# Fitting antibody side chains to a DUF2190 domain-containing protein

A surface rich in proline, alanine and valine poses a problem of fit. These small nonpolar side chains cannot form hydrogen bonds, so a binder must match their shapes while also accommodating the backbone groups and charged residues among them. An antibody Fv faced such a site on a bacterial DUF2190 domain-containing protein.

Target sequence: MTMRTISKSRRAGGPIPPYRIVKPGAVEGQVVLAAAPTDALKGTTGQLGVSSGERVDVDLGGIPEVELGGTVANGDPLTSDASGKAVKAQPVAGANVRIIGFADAAGTNGTVINYIFAPGVMQG

Starting antibody: VH: EVQLVQSGAEVKKPGESLKISCKGSGYTFTKSDLGWVRQMPGKGLEWMGDIEVKWDFTYYSEKFKVQVTISADKSISTAYLQWSSLKASDTAMYYCARHYLGGYSGYAYWGQGTLVTVSS VL: DIVMTQTPLSLSVTPGQPASISCRSSQSLGKYIPNAYLHWYLQKPGQSPQLLIYEISNRFEGVPDRFSGSGSGTDFTLKISRVEAEDVGVYYCMQGLQFPPTFGQGTKVEIK

Backbone model:
């Protein structure tokens, strides 16, 4: 049996849909929906959406799943859009964006794909 | 052809409830997000909120999140904007709109608008 | 929230002359091009808004090629190369890169 992801339980500091990128919330141990490519992209949620104050499993490694907010090719670096969906990271020359990892399949907006968890900073 | 058809104009008194509708056709309703935009008389456009129909998940502007409820009925391809208690300051034109490619990629398709007039 | 500021707020143009509308964001959007969801809408008198330009520079289907968009960072521009009578109305920019999405206050374009 192969483990595909590492998950930790966190408290939601706001509502979070399924398969979304999250960032640290205002309180230690809290996560909220990521809303920008510059956010500290922490991990992704699974198939269950949660309300504020509920506990949510956050995938912090391995090959988790994420909903796309646009078209990506297999291998594309991924960052967050305004809704915590994954989009291709394309910083302009000299700009930095945060990435959550790399696409492990091609897909379009609304598709849930696997990705290789590899958080970091990408410069154009 | 993508169409968004909104319910007709409403004349209401303060304190009354109201639910206006936006029916989508020409696309798979559950694969697209719908937003609501307010335009007060003589004023610009204000984003009120979006609903991700696929997940039945709503996003609200902080200004509007305690004032209105956004919902959808997948079985009849219809989204709703609802007040439990209208105020005179709710007098405005209300548009529903659908994103072009997904996410916040631009509202490509707009309903015709629903004029709501709230007067004592 | 990102504030979108349009200039000018009102513009009177002789038919056939160019027009240019500026939209400035309170935070940089250009660090994330093409991920900057910056859009332009036209609302003609008595009508619903219509999408003109999506994602900074892409014309929506059916939009005449006299409309073009450009910009990066905090500064974005909509240009009309030759203003026609049918172009009157209020133009809005909108950003969708960062939640919540926000509109500019609008630029009214009139014919002299």
């Amino acid at each position: 049996m192969t483990m595909r992801t590492i998950s930790k339980s966190r408290r939601a500091g706001g509502p979070i849909p399924p398969y979304r990128i999250v960032k640290p919330g205002a309180v230690e141990g809290q996560v909220v929906l990521a809303a920008a490519p510059t956010d500290a992209l922490k991990g992704t949620t699974g198939q269950l959406g949660v309300s504020s104050g509920e506990r949510v499993d956050v995938d912090l490694g391995g090959i988790p799943e994420v909903e796309l907010g646009g078209t990506v090719a297999n291998g594309d670096p991924l960052t967050s859009d305004a809704s915590g969906k994954a989009v291709k990271a394309q910083p302009v020359a000299g700009a930095n964006v945060r990435i959550i990892g790399f696409a492990d399949a091609a897909g379009t907006n609304g598709t849930v794909i696997n990705y290789i968890f590899a958080p970091g900073v990408m410069q154009g | 052809e993508v169409q968004l058809v909104q319910s007709g104009a409403e004349v209401k008194k303060p304190g009354e409830s109201l639910k206006i509708s936006c029916k989508g056709s020409g696309y798979t309703f559950t694969k697209s997000d719908l937003g609501w935009v307010r335009q007060m008389p003589g004023k610009g456009l204000e984003w009120m909120g979006d609903i991700e129909v696929k997940w039945d998940f709503t996003y609200y502007s902080e200004k509007f999140k305690v004032q209105v409820t956004i919902s959808a009925d997948k079985s009849i391809s219809t989204a709703y904007l609802q007040w439990s208690s209208l105020k005179a300051s709710d007098t405005a034109m209300y548009y529903c709109a659908r994103h072009y490619l997904g996410g916040y990629s631009g509202y490509a398709y707009w309903g015709q608008g629903t004029l709501v007039t709230v007067s004592s | 929230d990102i504030v979108m500021t349009q200039t000018p707020l009102s513009l009177s143009v002789t038919p056939g002359q160019p027009a240019s509308i500026s939209c400035r964001s309170s935070q940089s959007l250009g660090k994330y091009i093409p991920n900057a969801y910056l859009h332009w809408y036209l609302q003609k008198p008595g009508q619903s808004p219509q999408l003109l330009i999506y994602e900074i520079s892409n014309r929506f289907e059916g939009v005449p090629d006299r409309f073009s968009g450009s910009g990066s960072g905090t500064d974005f521009t909509l240009k009309i190369s030759r203003v026609e009578a049918e172009d009157v109305g209020v133009y809005y920019c909108m950003q969708g890169l960062q939640f919540p999405p926000t509109f500019g206050q609008g630029t009214k374009v009139e014919i002299k």

Residues are numbered sequentially along each chain. All structures and binding outcomes described here were estimated by computation, and none was measured.

In the starting model, heavy-chain CDR-H2 lay against target residues Pro15 to Arg20, while light-chain CDR-L1 met the target around Pro37 and Val92. Each trial made one change to the parent sequence, meaning the best design up to that point.

## Trial 1: light-chain Ile33Leu

In the presence of light-chain Ile33Leu, predicted binding was greatly enhanced. The isoleucine, in CDR-L1, had rested on target Val92, whereas leucine settled against target Pro37 and Val87. Its neighbours gained contacts too: light-chain Lys31 and Tyr32 formed backbone-to-backbone hydrogen bonds with target Val92 and Gln90, respectively, and light-chain Pro34 met target Lys88.

Isoleucine branches at the beta carbon, beside the backbone, and leucine one carbon farther out. Moving the branch probably let the whole loop seat more closely. This variant became the parent sequence.

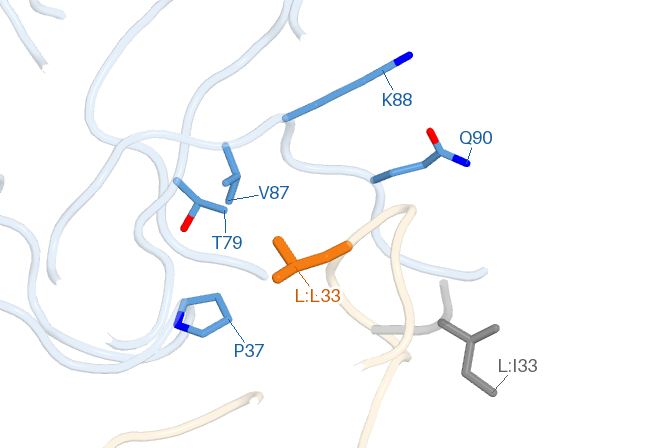
Light-chain Ile33Leu near target Pro37, Val87, Lys88 and Gln90, with the old binder laid onto the new pose, the old side chain gray, the new one orange and target residues blue. These views use one predicted model apiece and draw its polar contacts as dashes; the description keeps to bonds found in a majority of the models.

## Trial 2: light-chain Leu33Val

Grafting light-chain Leu33Val onto the parent sequence greatly loosened its predicted grip. Valine gave up the packing against target Pro37 and Val87 and only grazed Gln90 and Val92. Light-chain Lys31 lost its backbone hydrogen bond to target Val92 and its contact with Ala95, and heavy-chain Tyr59 parted from target Ser83. Although nonpolar, the shorter, beta-branched valine apparently could not fill the same space. Leucine was retained.

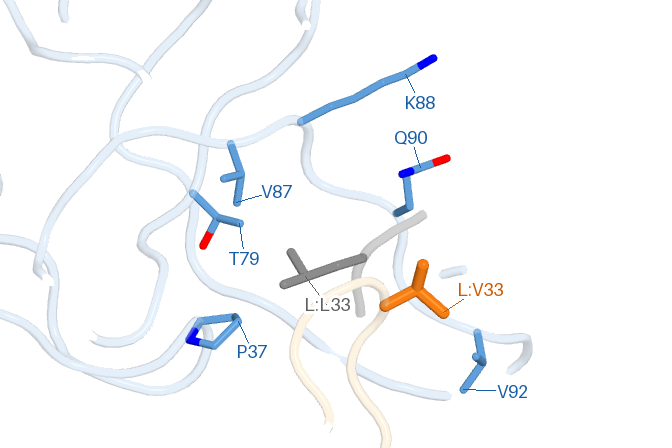
Light-chain Leu33Val with target Pro37, Val87, Gln90 and Val92.

## Trial 3: heavy-chain Phe57Tyr

The heavy-chain Phe57Tyr variant was predicted to bind worse and was dropped. Phenylalanine, in CDR-H2, had lain against target Pro15, Ile16 and Pro17. Tyrosine kept these contacts, reached target Leu33 and hydrogen-bonded to the backbone of Pro15, while light-chain Leu97 lost contact with target Pro37.

The local gains did not explain the result. The distant loss, or the cost of stripping water from the hydroxyl group, may have outweighed them.

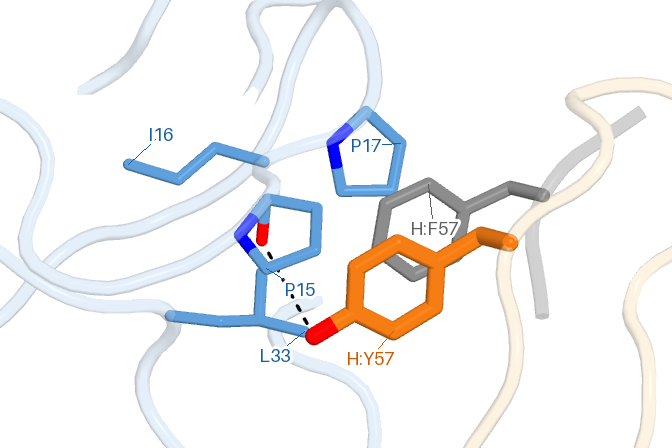
Heavy-chain Phe57Tyr with target Pro15, Ile16, Pro17 and Leu33.

## Trial 4: light-chain Leu33Arg

With light-chain Leu33Arg present, computed binding was sharply diminished. Arginine made a backbone-to-backbone hydrogen bond with target Gln90 but did not replace leucine's packing against Pro37 and Val87. Light-chain Tyr32 and Pro34 also lost their respective contacts with target Asn96 and Lys88. A long, charged side chain seemed poorly suited to this nonpolar patch, and the change was discarded.

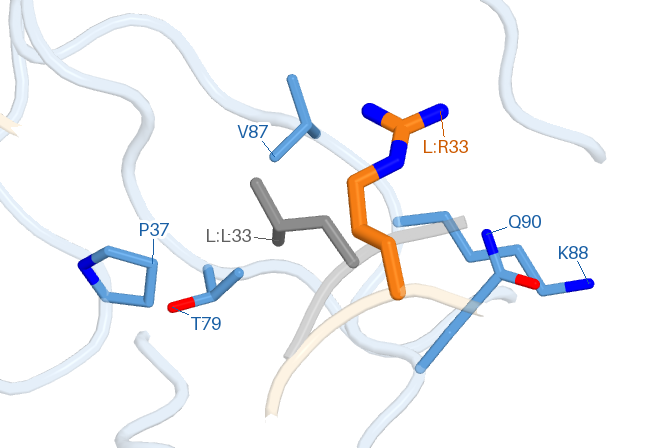
Light-chain Leu33Arg with target Pro37, Val87, Lys88 and Gln90.

## Trial 5: light-chain Tyr37Asn

Introducing light-chain Tyr37Asn left the modelled grip essentially unchanged. This CDR-L1 tyrosine had only brushed target Val87, and asparagine made no lasting contact, which suggested that the ring contributed little. The parent sequence kept its tyrosine.

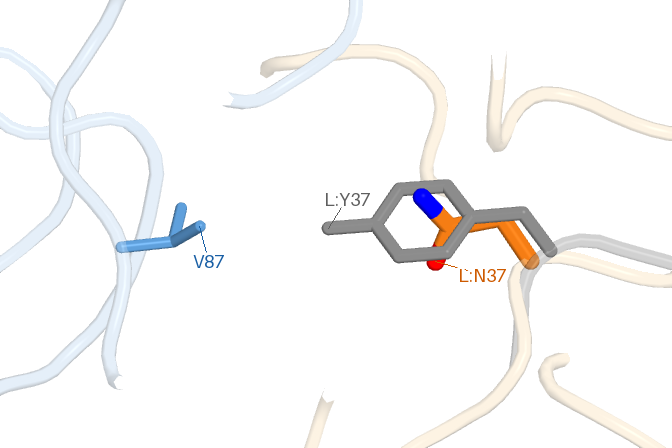
Light-chain Tyr37Asn with target Val87.

## Trial 6: heavy-chain Glu52Arg

The heavy-chain Glu52Arg variant was rejected, with far worse predicted binding. Glutamate, in CDR-H2, had formed salt bridges with target Arg20 and Lys85, despite lying near the like charge of Glu67. The arginine variant could not be placed reliably on the target, so its contacts were unknown. Reversing the charge plausibly turned attraction to those basic residues into repulsion.

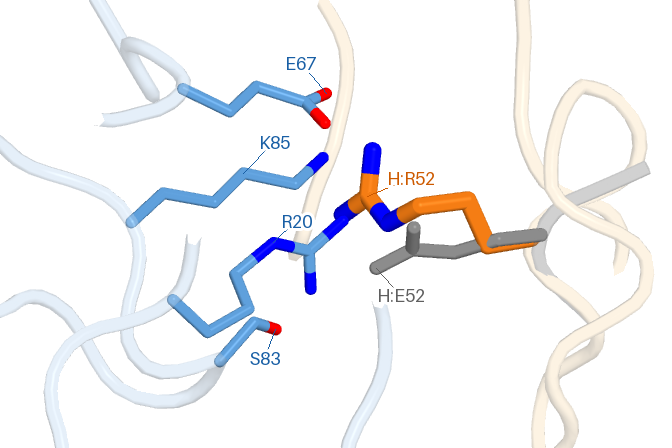
Heavy-chain Glu52Arg, laid onto the earlier design's pose, with target Arg20, Glu67, Ser83 and Lys85.

## Trial 7: light-chain Leu33Asn

In the presence of light-chain Leu33Asn, predicted binding fell steeply. Where leucine had engaged target Pro37 and Val87, asparagine found no stable partner. Light-chain Lys31, Tyr32 and Pro34 lost their packing against target Ala95, Asn96 and Gln90, respectively. Asparagine resembles leucine in size and branching, so its polar amide was the likely difficulty. Leucine stayed.

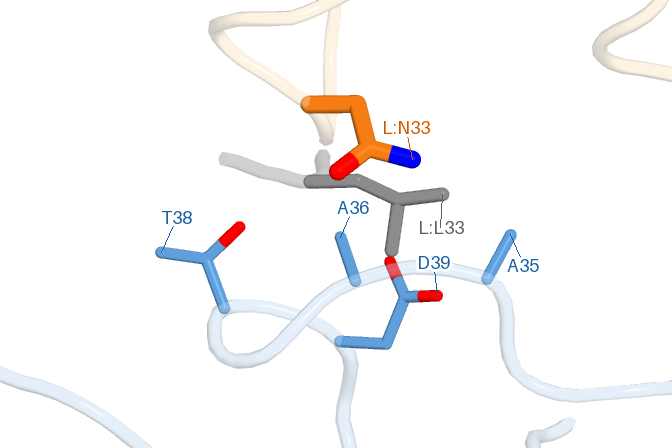
Light-chain Leu33Asn, with the old binder laid onto the new pose, near target Ala35, Ala36, Thr38 and Asp39.

## Trial 8: light-chain Leu33Lys

Placing light-chain Leu33Lys in the parent sequence greatly weakened its computed hold, and the change was set aside. Lysine kept no consistent contact with Pro37, Val87 or any other target residue. As with valine, light-chain Lys31 lost its links to target Val92 and Ala95, and heavy-chain Tyr59 left target Ser83. The charged tip presumably favored water over the nonpolar patch.

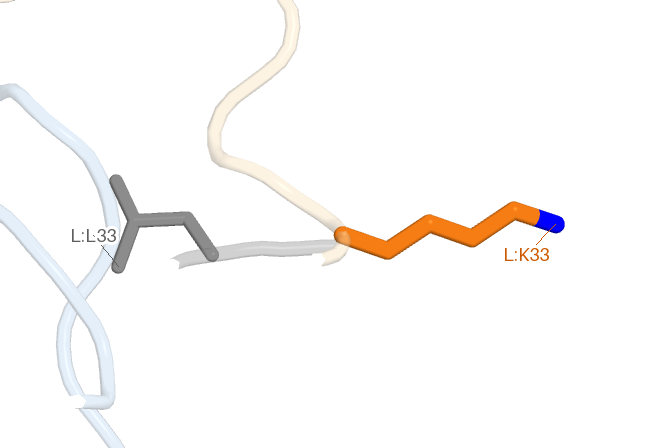
Light-chain Leu33Lys, with no target residue close enough to be drawn.

## Trial 9: light-chain Lys31Gln

The light-chain Lys31Gln variant brought no clear gain or loss in predicted binding. Glutamine lost lysine's contact with target Ala95 but preserved both the packing against Val92 and the backbone hydrogen bond to it. A bond between backbones does not call for a particular side chain, which may explain the tolerance. The parent sequence was unchanged.

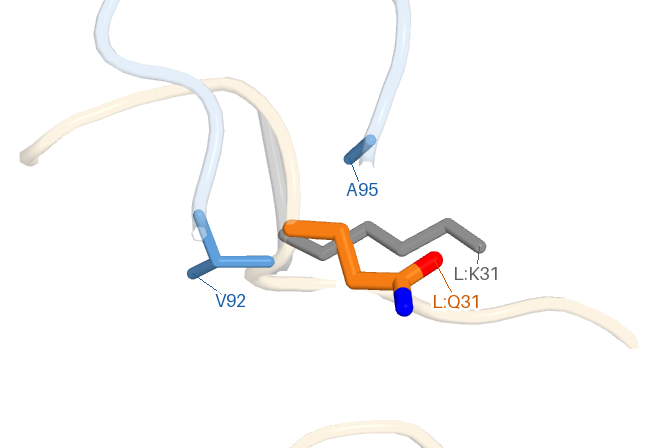
Light-chain Lys31Gln with target Val92 and Ala95.

## Trial 10: heavy-chain Tyr104Met

With heavy-chain Tyr104Met present, predicted binding was enhanced. The CDR-H3 tyrosine had rested against target Ala82, yet methionine made no persistent target contact. Elsewhere, heavy-chain Trp55 gained packing against target Pro17, and heavy-chain Tyr59 moved its hydrogen bond from target Arg20 to Ser83. Heavy-chain Glu52 no longer lay close to target Glu67, while heavy-chain Lys54 lost its hydrogen bond to the backbone of target Gly110.

Methionine's own contacts could not account for the improvement, which may have come indirectly from a reseating of CDR-H2 that eased charge repulsion. This variant became the parent sequence.

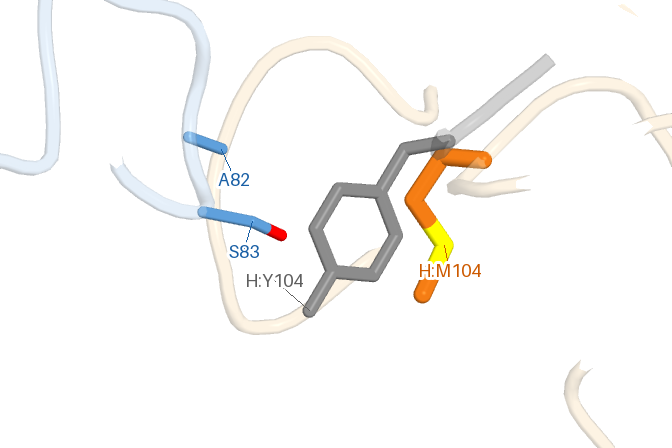
Heavy-chain Tyr104Met with target Ala82 and Ser83.

## Trial 11: light-chain Leu33Ile

Grafting light-chain Leu33Ile onto the new parent sequence greatly loosened its predicted grip. Isoleucine touched target Val87 but missed Pro37, and light-chain Pro34 lost contact with target Lys88. The preference for leucine over its isomer thus survived the heavy-chain change, again pointing to side-chain shape. Leucine was kept.

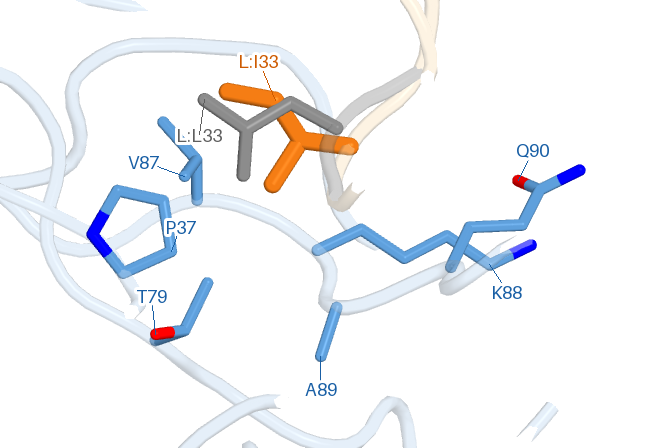
Light-chain Leu33Ile with target Pro37, Val87, Lys88 and Gln90.

## Trial 12: light-chain Lys31Gln

The light-chain Lys31Gln variant, now carrying heavy-chain Met104, was predicted to bind about as well as the parent sequence. Contact with target Ala95 again disappeared while the backbone hydrogen bond to Val92 persisted, suggesting that the Ala95 contact was dispensable. The change was not carried forward.

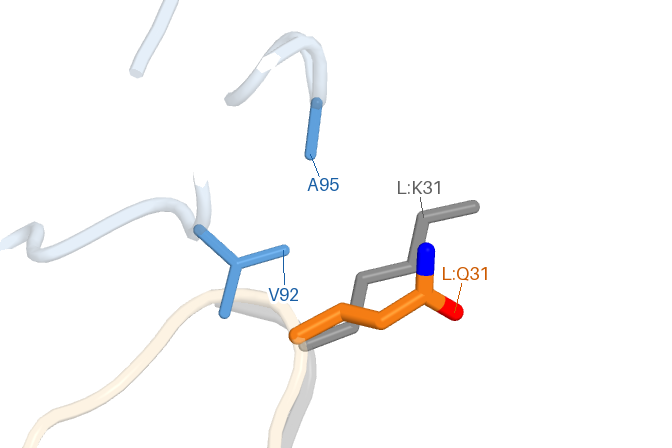
Light-chain Lys31Gln beside target Val92 and Ala95.

## Trial 13: heavy-chain Tyr107Leu

In the presence of heavy-chain Tyr107Leu, computed binding was diminished. Neither side chain at this CDR-H3 position made steady contact with the target, but the CDR-H2 shifts of trial 10 were reversed. Heavy-chain Glu52 again approached target Glu67, and heavy-chain Trp55 lost target Pro17. Heavy-chain Tyr59 switched from target Ser83 back to Arg20, and heavy-chain Lys54 regained its bond to target Gly110. The tyrosine at position 107 may therefore have supported the binding loops from within the antibody, and it was retained.

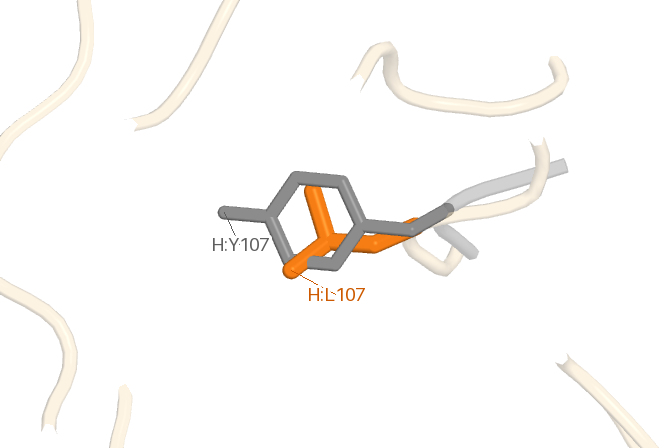
Heavy-chain Tyr107Leu, with no target residue near enough to be drawn.

## Trial 14: heavy-chain Phe57Met

Introducing heavy-chain Phe57Met left the predicted grip about the same. Phenylalanine had contacted target Pro15, Pro17 and Leu33, and methionine kept only the prolines. Heavy-chain Trp55 also lost its hydrogen bond to target Glu67. Nonpolar cover for the prolines seemed sufficient without an aromatic ring, but the change offered no advantage and was not adopted.

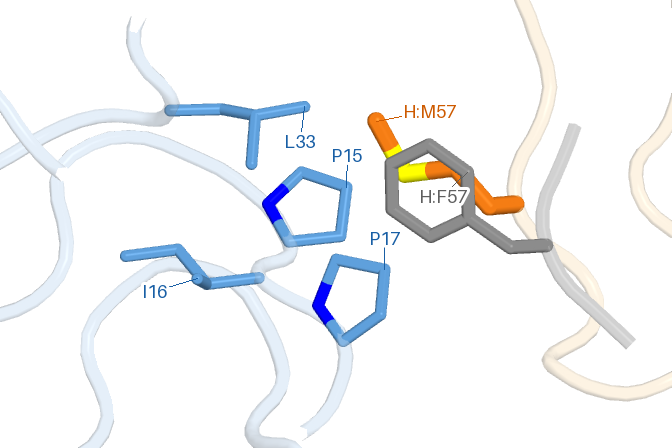
Heavy-chain Phe57Met with target Pro15, Ile16, Pro17 and Leu33.

## The resulting design and the target's preferences

The best design combined light-chain Ile33Leu with heavy-chain Tyr104Met. It was predicted to bind far better than the starting antibody, and its interface was modelled with confidence.

Final antibody: VH: EVQLVQSGAEVKKPGESLKISCKGSGYTFTKSDLGWVRQMPGKGLEWMGDIEVKWDFTYYSEKFKVQVTISADKSISTAYLQWSSLKASDTAMYYCARHYLGGMSGYAYWGQGTLVTVSS VL: DIVMTQTPLSLSVTPGQPASISCRSSQSLGKYLPNAYLHWYLQKPGQSPQLLIYEISNRFEGVPDRFSGSGSGTDFTLKISRVEAEDVGVYYCMQGLQFPPTFGQGTKVEIK

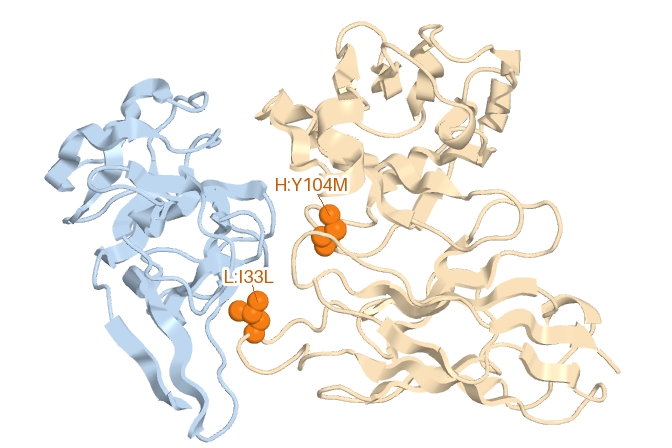
The whole final complex, with the target pale blue, the binder pale orange, and the side chains from light-chain Ile33Leu and heavy-chain Tyr104Met as orange spheres.

On the light chain, the predictions favored leucine at position 33 against target Pro37 and Val87. Around it, light-chain Lys31 and Tyr32 bonded to the target backbone, and light-chain Tyr32 and Pro34 added packing. Light-chain position 31 tolerated glutamine, and position 37 tolerated asparagine.

On the heavy chain, they favored glutamate at position 52 facing target Arg20, and phenylalanine or methionine at position 57 over target Pro15 and Pro17. Heavy-chain Trp55 and Tyr59 and light-chain Phe99 completed the interface but were never varied. Methionine at heavy-chain position 104 and tyrosine at 107 were preferred, apparently for indirect reasons.

The predictions argued against beta-branched, polar or positively charged residues at light-chain position 33 and, on the heavy chain, against arginine at 52, an added hydroxyl at 57 and leucine at 107.